# Side-chain chemistry at the interface of a minibinder and a Bacillaceae acetyltransferase

Target acetyltransferase sequence: MNYTIQKMTEEAAREILSWTYPVPYDLYNGEVTEESLQEFAENLYYAIEQEGNLVGFYCTGFVAQVPIGYLFQAYPEGYLDIGLGMRPDLTGQGRGMGFMQFIIDSIETNQPLRLTVAAFNKRANALYEKFGFRKVSAFKNANDVEFFVMTREEGNKPCSG

Starting minibinder sequence (88 residues): MEEIIVAVIKESEDGKKLEVTVFIFEGNKLERKKLTVKNIEELEKYVDLDKALLITQEELKEILEKNDMGSIRIILAKLIREQLKKKQ

The two are predicted to dock like this:
């Protein structure tokens, strides 16, 4: 049941960056480098644990964007970009709804949310649609992989103030 | 946290002006500003070019095509550091 957020430690970042996904999801494989570790340390990445075990992460802001999207004006201002990933062995086991709900509930923002997802990732696309995300644009990267940019117009938590 | 400023320039359709997109990275935030200026001299009124990376839209395209899954901030920060080293 219960997911928790933990600080993104170097150990957690190294583990996440070492995850390997089966083809064709290997697009999402990271690599442990000084640059990738610095990215995890300096930006808004959050480790997600269940029963003391690392099960995933989410991130917010420009680190959740696919950089080539800037050439296609994919990222107009006014949205908070989010990215997420679940440990490979846990994917495809019906955990997506609870995982996504936990992440949405954890994000405090007045902005509508935005995410970018590979078009071939049918399961993720369907999940995001269930949470109110709708495709608003698409672009292809240098390897001809299509990405959908999706926005959710509802949803922010008011700033207390 | 390090402020990173990148100005991306493109000639206007009529060739008489510069269309500029300025990316400003402050920590984990990215701000974008769009400007239209007559020339680089006018751009200097809005952007400290001694601290900014100045590139063309074509140069940005090449950079992003080579680094399509990396962080835009890290990619651009490396380029700024290389530019500053050459000036020293």
């Amino acid at each position: 049941m219960n997911y928790t957020i933990q600080k993104m430690t170097e150990e957690a970042a190294r583990e996440i960056l070492s995850w390997t996904y089966p083809v064709p999801y290997d697009l999402y494989n990271g690599e442990v480098t000084e640059e990738s570790l610095q990215e995890f340390a300096e930006n808004l990445y959050y480790a997600i644990e269940q029963e003391g075990n690392l099960v995933g992460f989410y991130c917010t802001g420009f680190v959740a964007q696919v950089p080539i999207g800037y050439l296609f004006q994919a990222y107009p201002e006014g949205y908070l970009d989010i990215g997420l990933g679940m440990r490979p062995d846990l994917t495809g086991q019906g955990r997506g709804m609870g995982f996504m709900q936990f992440i949405i509930d954890s994000i405090e923002t007045n902005q509508p949310l935005r995410l970018t997802v590979a078009a071939f990732n049918k399961r993720a696309n369907a999940l995001y649609e269930k949470f109110g995300f709708r495709k608003v644009s698409a672009f292809k990267n240098a390897n001809d992989v299509e990405f959908f940019v999706m926005t959710r117009e509802e949803g922010n938590k008011p700033c207390s103030g | 946290m390090e402020e990173i400023i990148v100005a991306v320039i493109k000639e206007s359709e009529d060739g008489k002006k510069l269309e500029v997109t300025v990316f400003i990275f402050e920590g984990n935030k990215l701000e974008r500003k769009k400007l239209t200026v007559k020339n680089i001299e006018e751009l200097e009124k809005y952007v400290d070019l001694d601290k900014a990376l100045l590139i063309t839209q074509e140069e940005l395209k090449e950079i992003l095509e080579k680094n399509d899954m990396g962080s835009i901030r890290i990619i651009l920060a490396k380029l700024i550091r290389e530019q500053l080293k050459k000036k020293q």

The site is largely helical. The target's Phe62, Pro67, Ile68, Tyr70 and Leu71 form a hydrophobic surface, accompanied by acidic Glu35, Glu39 and Glu42 and by Glu77 and Asn141. The binder meets it with strands 2 and 3, helices 2 and 3, and nearby loops. All structures and outcomes here are computed estimates, and none is measured. Each candidate is compared with its parent, the best design so far, and mutations always refer to the binder.

## 1. L64R

With L64R, predicted binding is far weaker. The parent's Leu64, in helix 2, rests against the target's Pro67, Ile68 and Leu71, whereas the candidate has no reliable placement. Arginine probably brings a charge into a nonpolar patch that cannot compensate it.

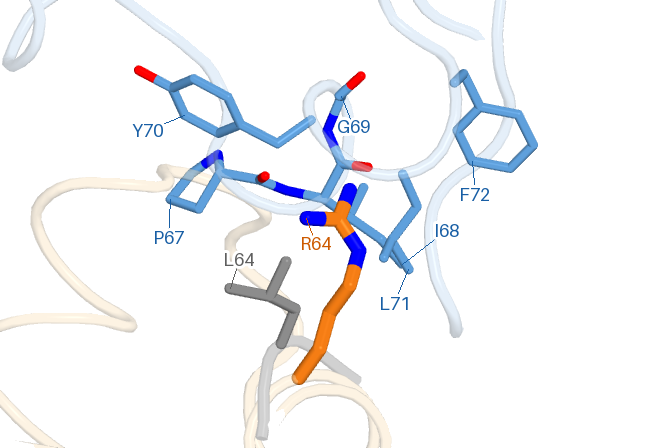
L64R overlaid on the parent's pose near target Pro67, Ile68 and Leu71, with the old side chain gray, the new one orange and target residues blue. Only one of the repeated predictions is pictured each time, with dashes for its possible hydrogen bonds; a bond that most other predictions lack is treated as absent in the text.

## 2. I74R

I74R is predicted to stabilize the complex greatly. Both side chains, in helix 3, lie against the target's Glu35 and Glu39, but arginine's positive charge plausibly suits these carboxylates better. The binder's Ser71 also shifts its packing from target Glu39 to Phe62 and Val63. This candidate becomes the parent.

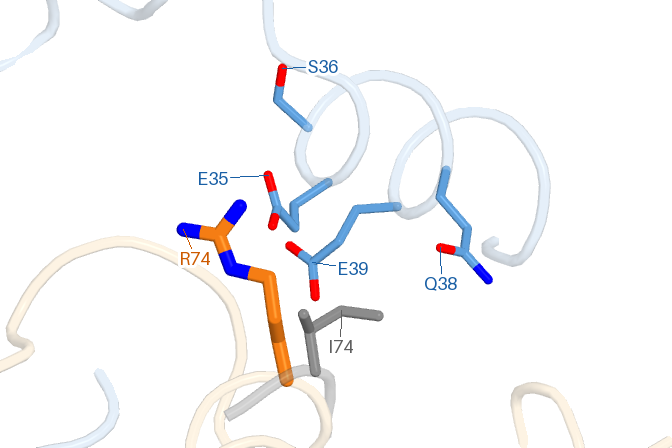
I74R beside target Glu35 and Glu39.

## 3. E31K

E31K, in strand 3, is predicted to be harmful. Glu31 has no persistent target contact, and lysine only grazes the target's Glu77. Meanwhile, the binder's Arg32 and Ile72 lose their packing on target Tyr70 and Pro67, respectively, and its Ser71 loses a hydrogen bond to target Glu39. The cost therefore seems indirect.

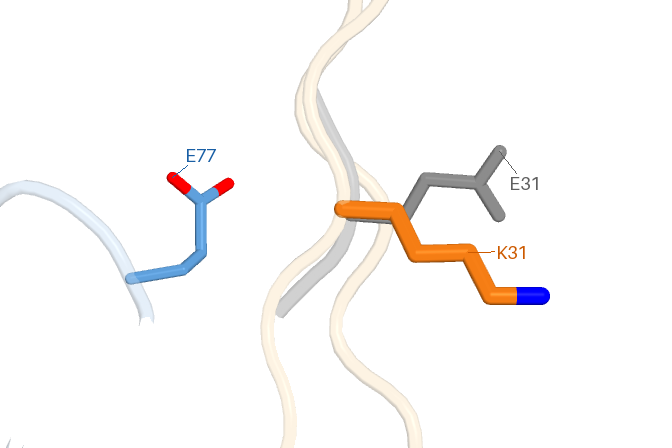
E31K near target Glu77, with the parent overlaid on the new pose.

## 4. F25Y, N28D, E65D and R74M

Together, F25Y, N28D, E65D and R74M make predicted binding much weaker, leaving the binder's position uncertain. Methionine removes the positive charge beside target Glu35 and Glu39, tyrosine adds a hydroxyl to the ring contacting target Phe62, and Asp28 charges a loop position beside target Leu44. Asp65 shortens a marginal helix 2 contact. Their individual effects cannot be separated.

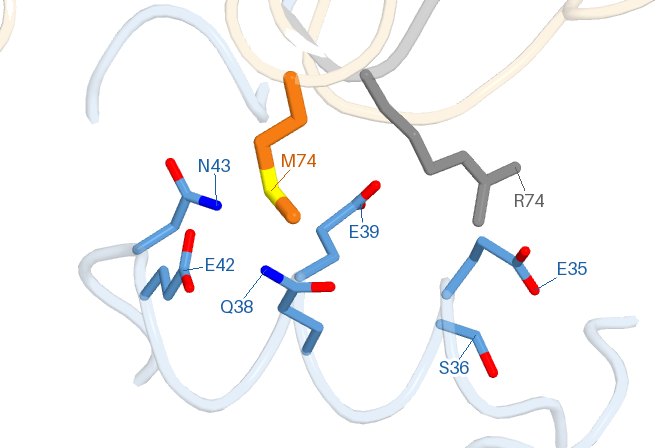
R74M near target Glu35, Glu39 and Glu42.

## 5. L30A

L30A is predicted to destabilize the complex severely. Leu30 extends from strand 3 onto the target's Phe62, and with alanine no dependable arrangement emerges. A methyl group is probably too small to cover the ring.

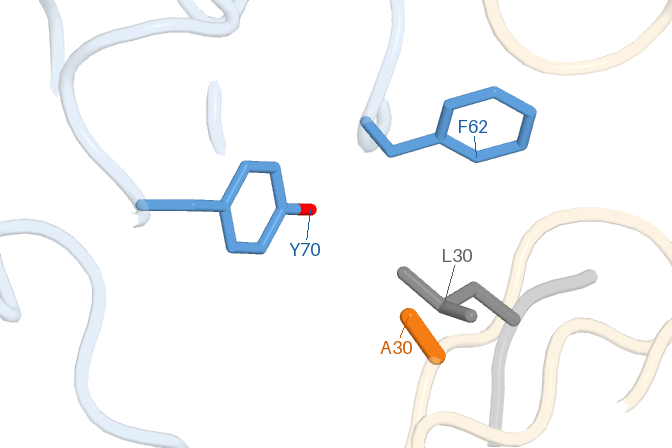
L30A beside target Phe62 and Tyr70.

## 6. I72S

Predicted binding falls sharply with I72S. The parent's Ile72, in helix 3, sits among the target's Phe62, Pro67 and Tyr70. The candidate cannot be placed with confidence, plausibly because small, polar serine leaves this hydrophobic space unfilled.

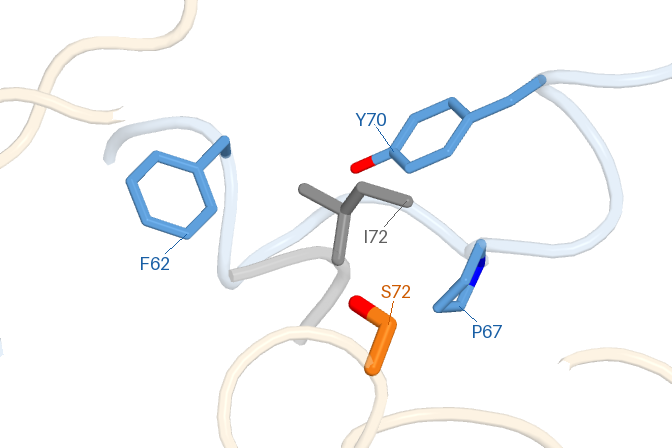
I72S among target Phe62, Pro67 and Tyr70.

## 7. L30S

L30S is predicted to be very harmful. Serine still touches the target's Phe62, but the binder's Ile72 loses target Pro67 and its Arg74 loses target Glu35. Taken with alanine, this suggests that leucine's bulk helps seat the wider interface, and that merely reaching the ring is insufficient.

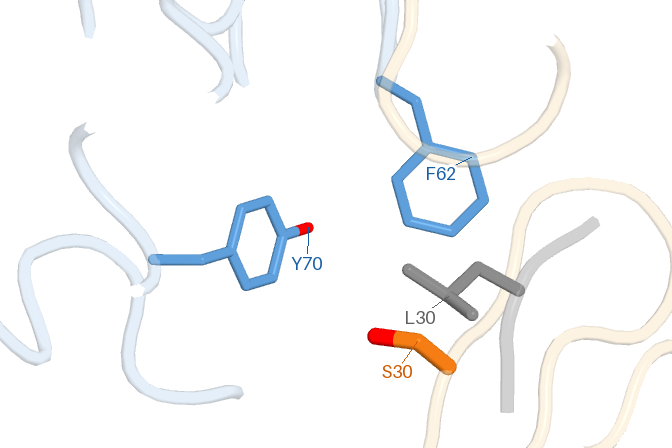
L30S beside target Phe62 and Tyr70.

## 8. K61I

K61I makes predicted binding far weaker. Lys61, in helix 2, lies against the target's Leu71, while the isoleucine candidate finds no convincing fit. Although hydrophobic, isoleucine branches next to the backbone, which may suit this helical position poorly.

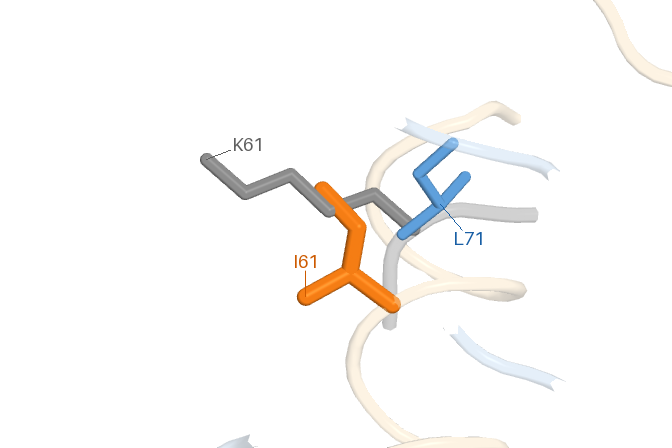
K61I beside target Leu71.

## 9. D68Q

Predicted binding is stronger with D68Q. The parent's Asp68, in the loop preceding helix 3, only brushes the target's Asn143. Glutamine hydrogen-bonds to target Asn141, regaining a contact that aspartate makes in the starting design. Its longer, neutral side chain probably reaches this partner more comfortably. The mutation joins I74R in the new parent.

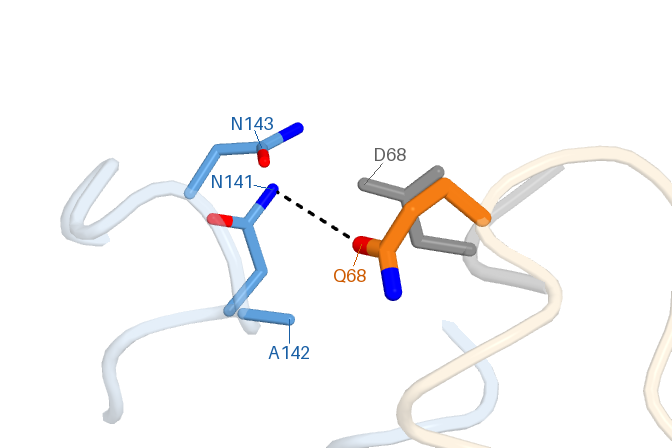
D68Q near target Asn141, Ala142 and Asn143.

## 10. K61Q

K61Q is predicted to be harmless, with essentially no change, and the parent keeps lysine. Glutamine preserves the contact with target Leu71. Given the isoleucine result, the position appears to favor a flexible chain with a polar tip, without requiring a charge.

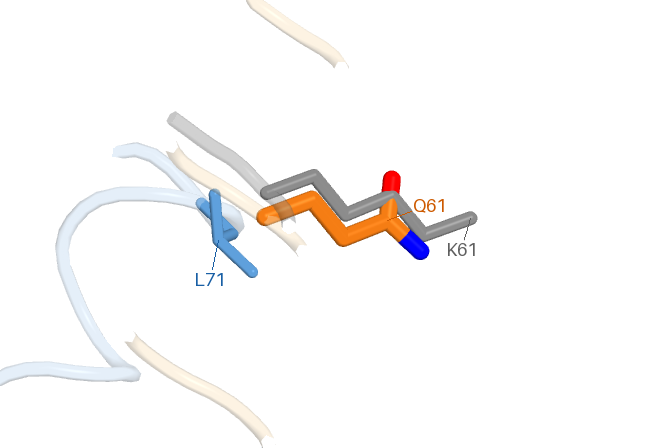
K61Q beside target Leu71.

## 11. L60R, E65N, S71T and R73A

The combination of L60R, E65N, S71T and R73A is predicted to destabilize the complex greatly, and its geometry is unresolved. Arg60 puts a charge where leucine meets target Leu71, and Ala73 cannot keep arginine's salt bridge to target Glu42. Thr71 adds a methyl where serine hydrogen-bonds to target Glu39, while Asn65 alters a faint contact. Any of these may contribute.

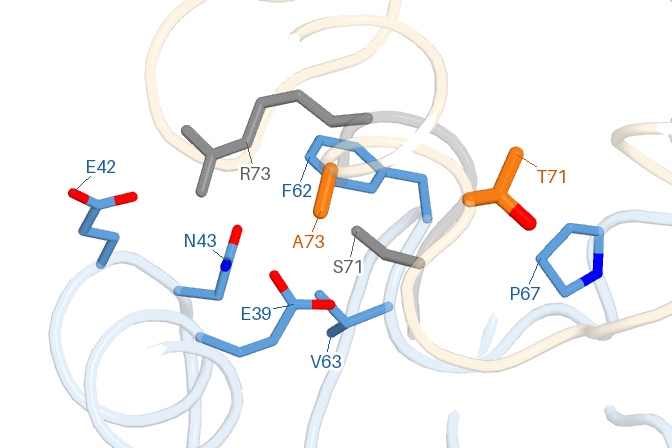
R73A and S71T overlaid on the parent's pose near target Glu39, Glu42 and Phe62.

## 12. F23W, L30W, R32Q and L64I

With F23W, L30W, R32Q and L64I, predicted binding is much weaker, and no trustworthy complex results. The tryptophans may crowd target Tyr70 and Phe62, which the binder's Phe23 and Leu30 respectively contact. Glutamine cannot retain Arg32's salt bridge to target Glu77, and Ile64 reshapes the contact with target Pro67, Ile68 and Leu71. No single cause is isolated.

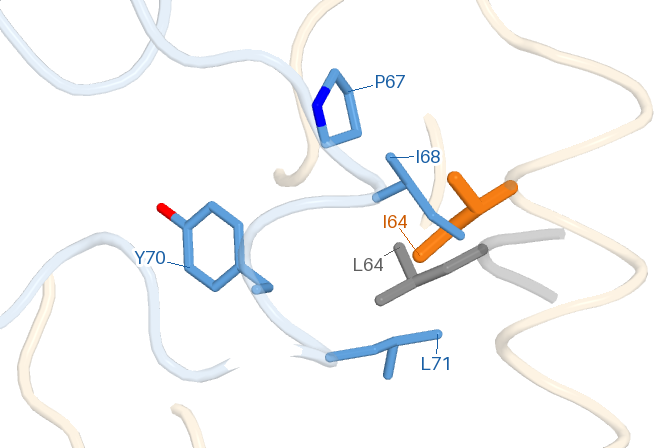
L64I near target Pro67, Ile68 and Leu71.

## 13. F23M, N28L, I72P and R74F

F23M, N28L, I72P and R74F are jointly predicted to be highly harmful, leaving the docking uncertain. Proline may distort helix 3, and phenylalanine removes the charge facing target Glu35 and Glu39. Met23 gives up an aromatic contact with target Tyr70, and Leu28 replaces a polar group beside target Asn43 and Leu44. Each is a plausible contributor.

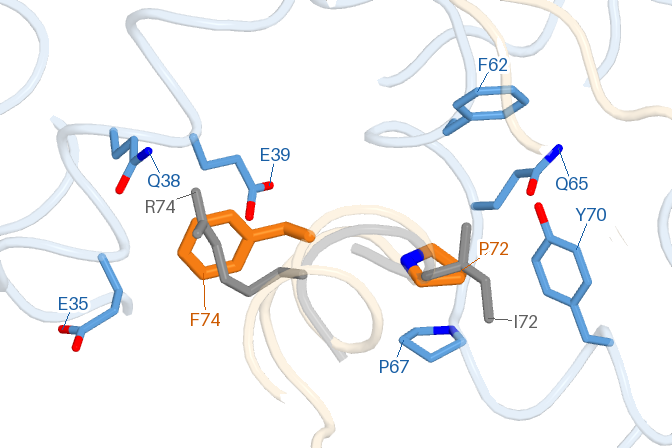
R74F and I72P near target Glu35, Glu39, Pro67 and Tyr70.

## 14. R32N, L60F, M69K and I72L

R32N, L60F, M69K and I72L together are predicted to stabilize the complex. In strand 3, Asn32 trades arginine's salt bridge to target Glu77 for hydrogen bonds to that residue. It gives up contacts with target Tyr70 and Tyr75, but also removes a positive charge near target Arg114.

In helix 2, the larger Phe60 reaches target Tyr70 as well as Leu71. Leu72 keeps target Pro67 and Tyr70 but loses Phe62, and loop position 69 has no steady contact before or after. The gain belongs to the set, and all four mutations are carried forward.

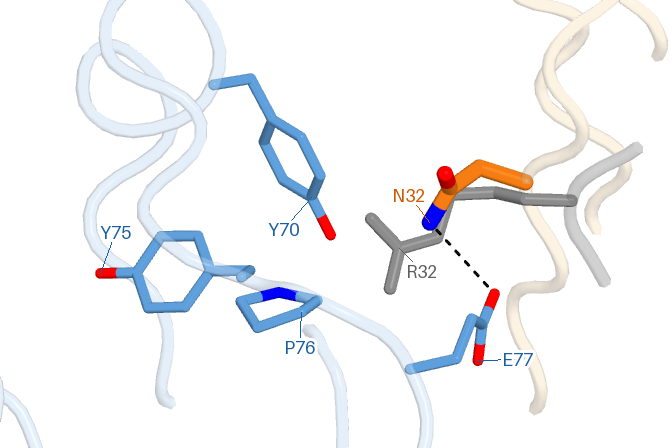
R32N near target Tyr70, Tyr75 and Glu77.

## 15. N32E, F60L, E65Q and R73A

Predicted binding drops steeply with N32E, F60L, E65Q and R73A. Glu32 loses the hydrogen bonds to target Glu77, perhaps through repulsion between carboxylates, and Leu60 no longer reaches target Tyr70. Gln65 and Ala73 still touch target Ala142 and Phe62, respectively. The lost contacts suggest positions 32 and 60 as causes, though neither is changed alone here.

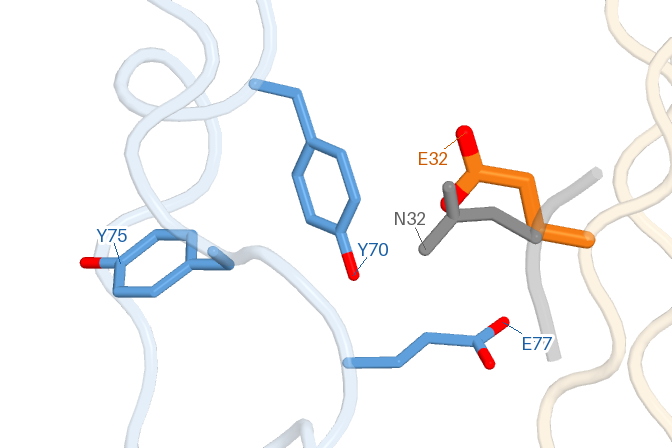
N32E near target Tyr70, Tyr75 and Glu77.

## 16. M1E, K29Q, E31K and R73E

M1E, K29Q, E31K and R73E are predicted to destabilize the complex markedly, and no binding mode is well supported. Glu1 replaces a methionine lying against target Glu42, and Glu73 reverses a charge beside target Phe62, near the same acidic region. Repulsion is plausible, but the set also includes E31K, already unfavorable in an earlier parent, and Gln29, at a marginal contact with target Phe62.

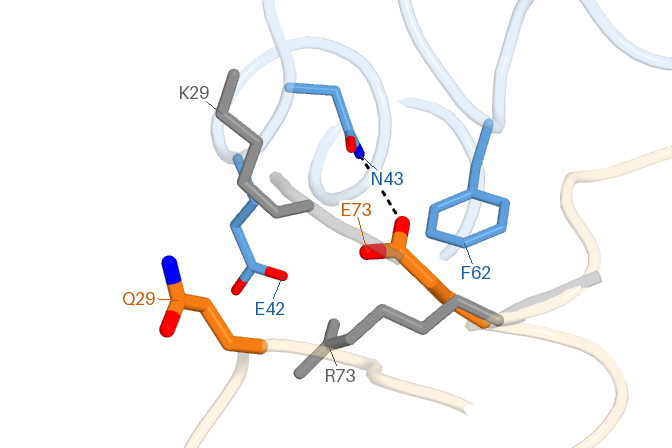
R73E and K29Q near target Glu42, Asn43 and Phe62.

## The resulting design and its interface

Candidate 14 is the best overall, carrying R32N, L60F, D68Q, M69K, I72L and I74R. Its interface is modelled with confidence, and its predicted binding is far stronger than that of the starting design.

Final sequence: MEEIIVAVIKESEDGKKLEVTVFIFEGNKLENKKLTVKNIEELEKYVDLDKALLITQEEFKEILEKNQKGSLRRILAKLIREQLKKKQ

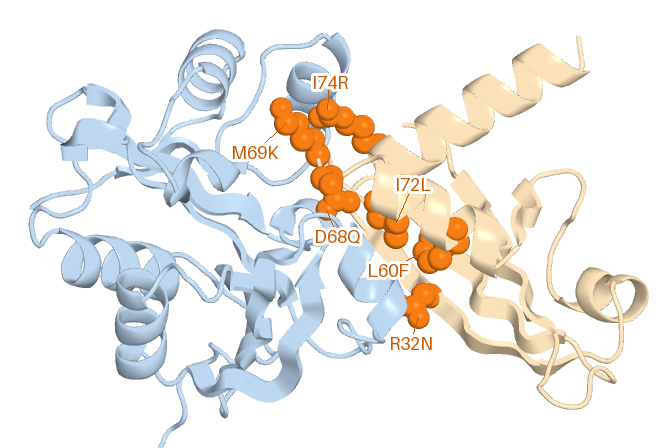
The whole final complex, with the target pale blue, the binder pale orange and side chains that differ from the start as orange spheres.

The predictions favor a well-filled hydrophobic center. The binder's Leu30 covers target Phe62, Leu64 meets target Pro67, Ile68 and Leu71, and leucine or isoleucine at 72 lies against target Pro67 and Tyr70. The binder's Phe23, Phe25 and Phe60 complete this surface, although their separate contributions are untested. Small residues at 30 or 72 and arginine at 64 are strongly disfavored.

Around this center, the predictions favor matched polar groups: arginine at 74 facing target Glu35 and Glu39, glutamine at 68 reaching target Asn141, and lysine or glutamine at 61 along target Leu71. The binder's Asn32 and Ser71 hydrogen-bond to target Glu77 and Glu39, respectively, with less direct evidence of their value. The predictions argue against isoleucine at 61, lysine at 31 and, more tentatively, acidic side chains near the target's glutamates.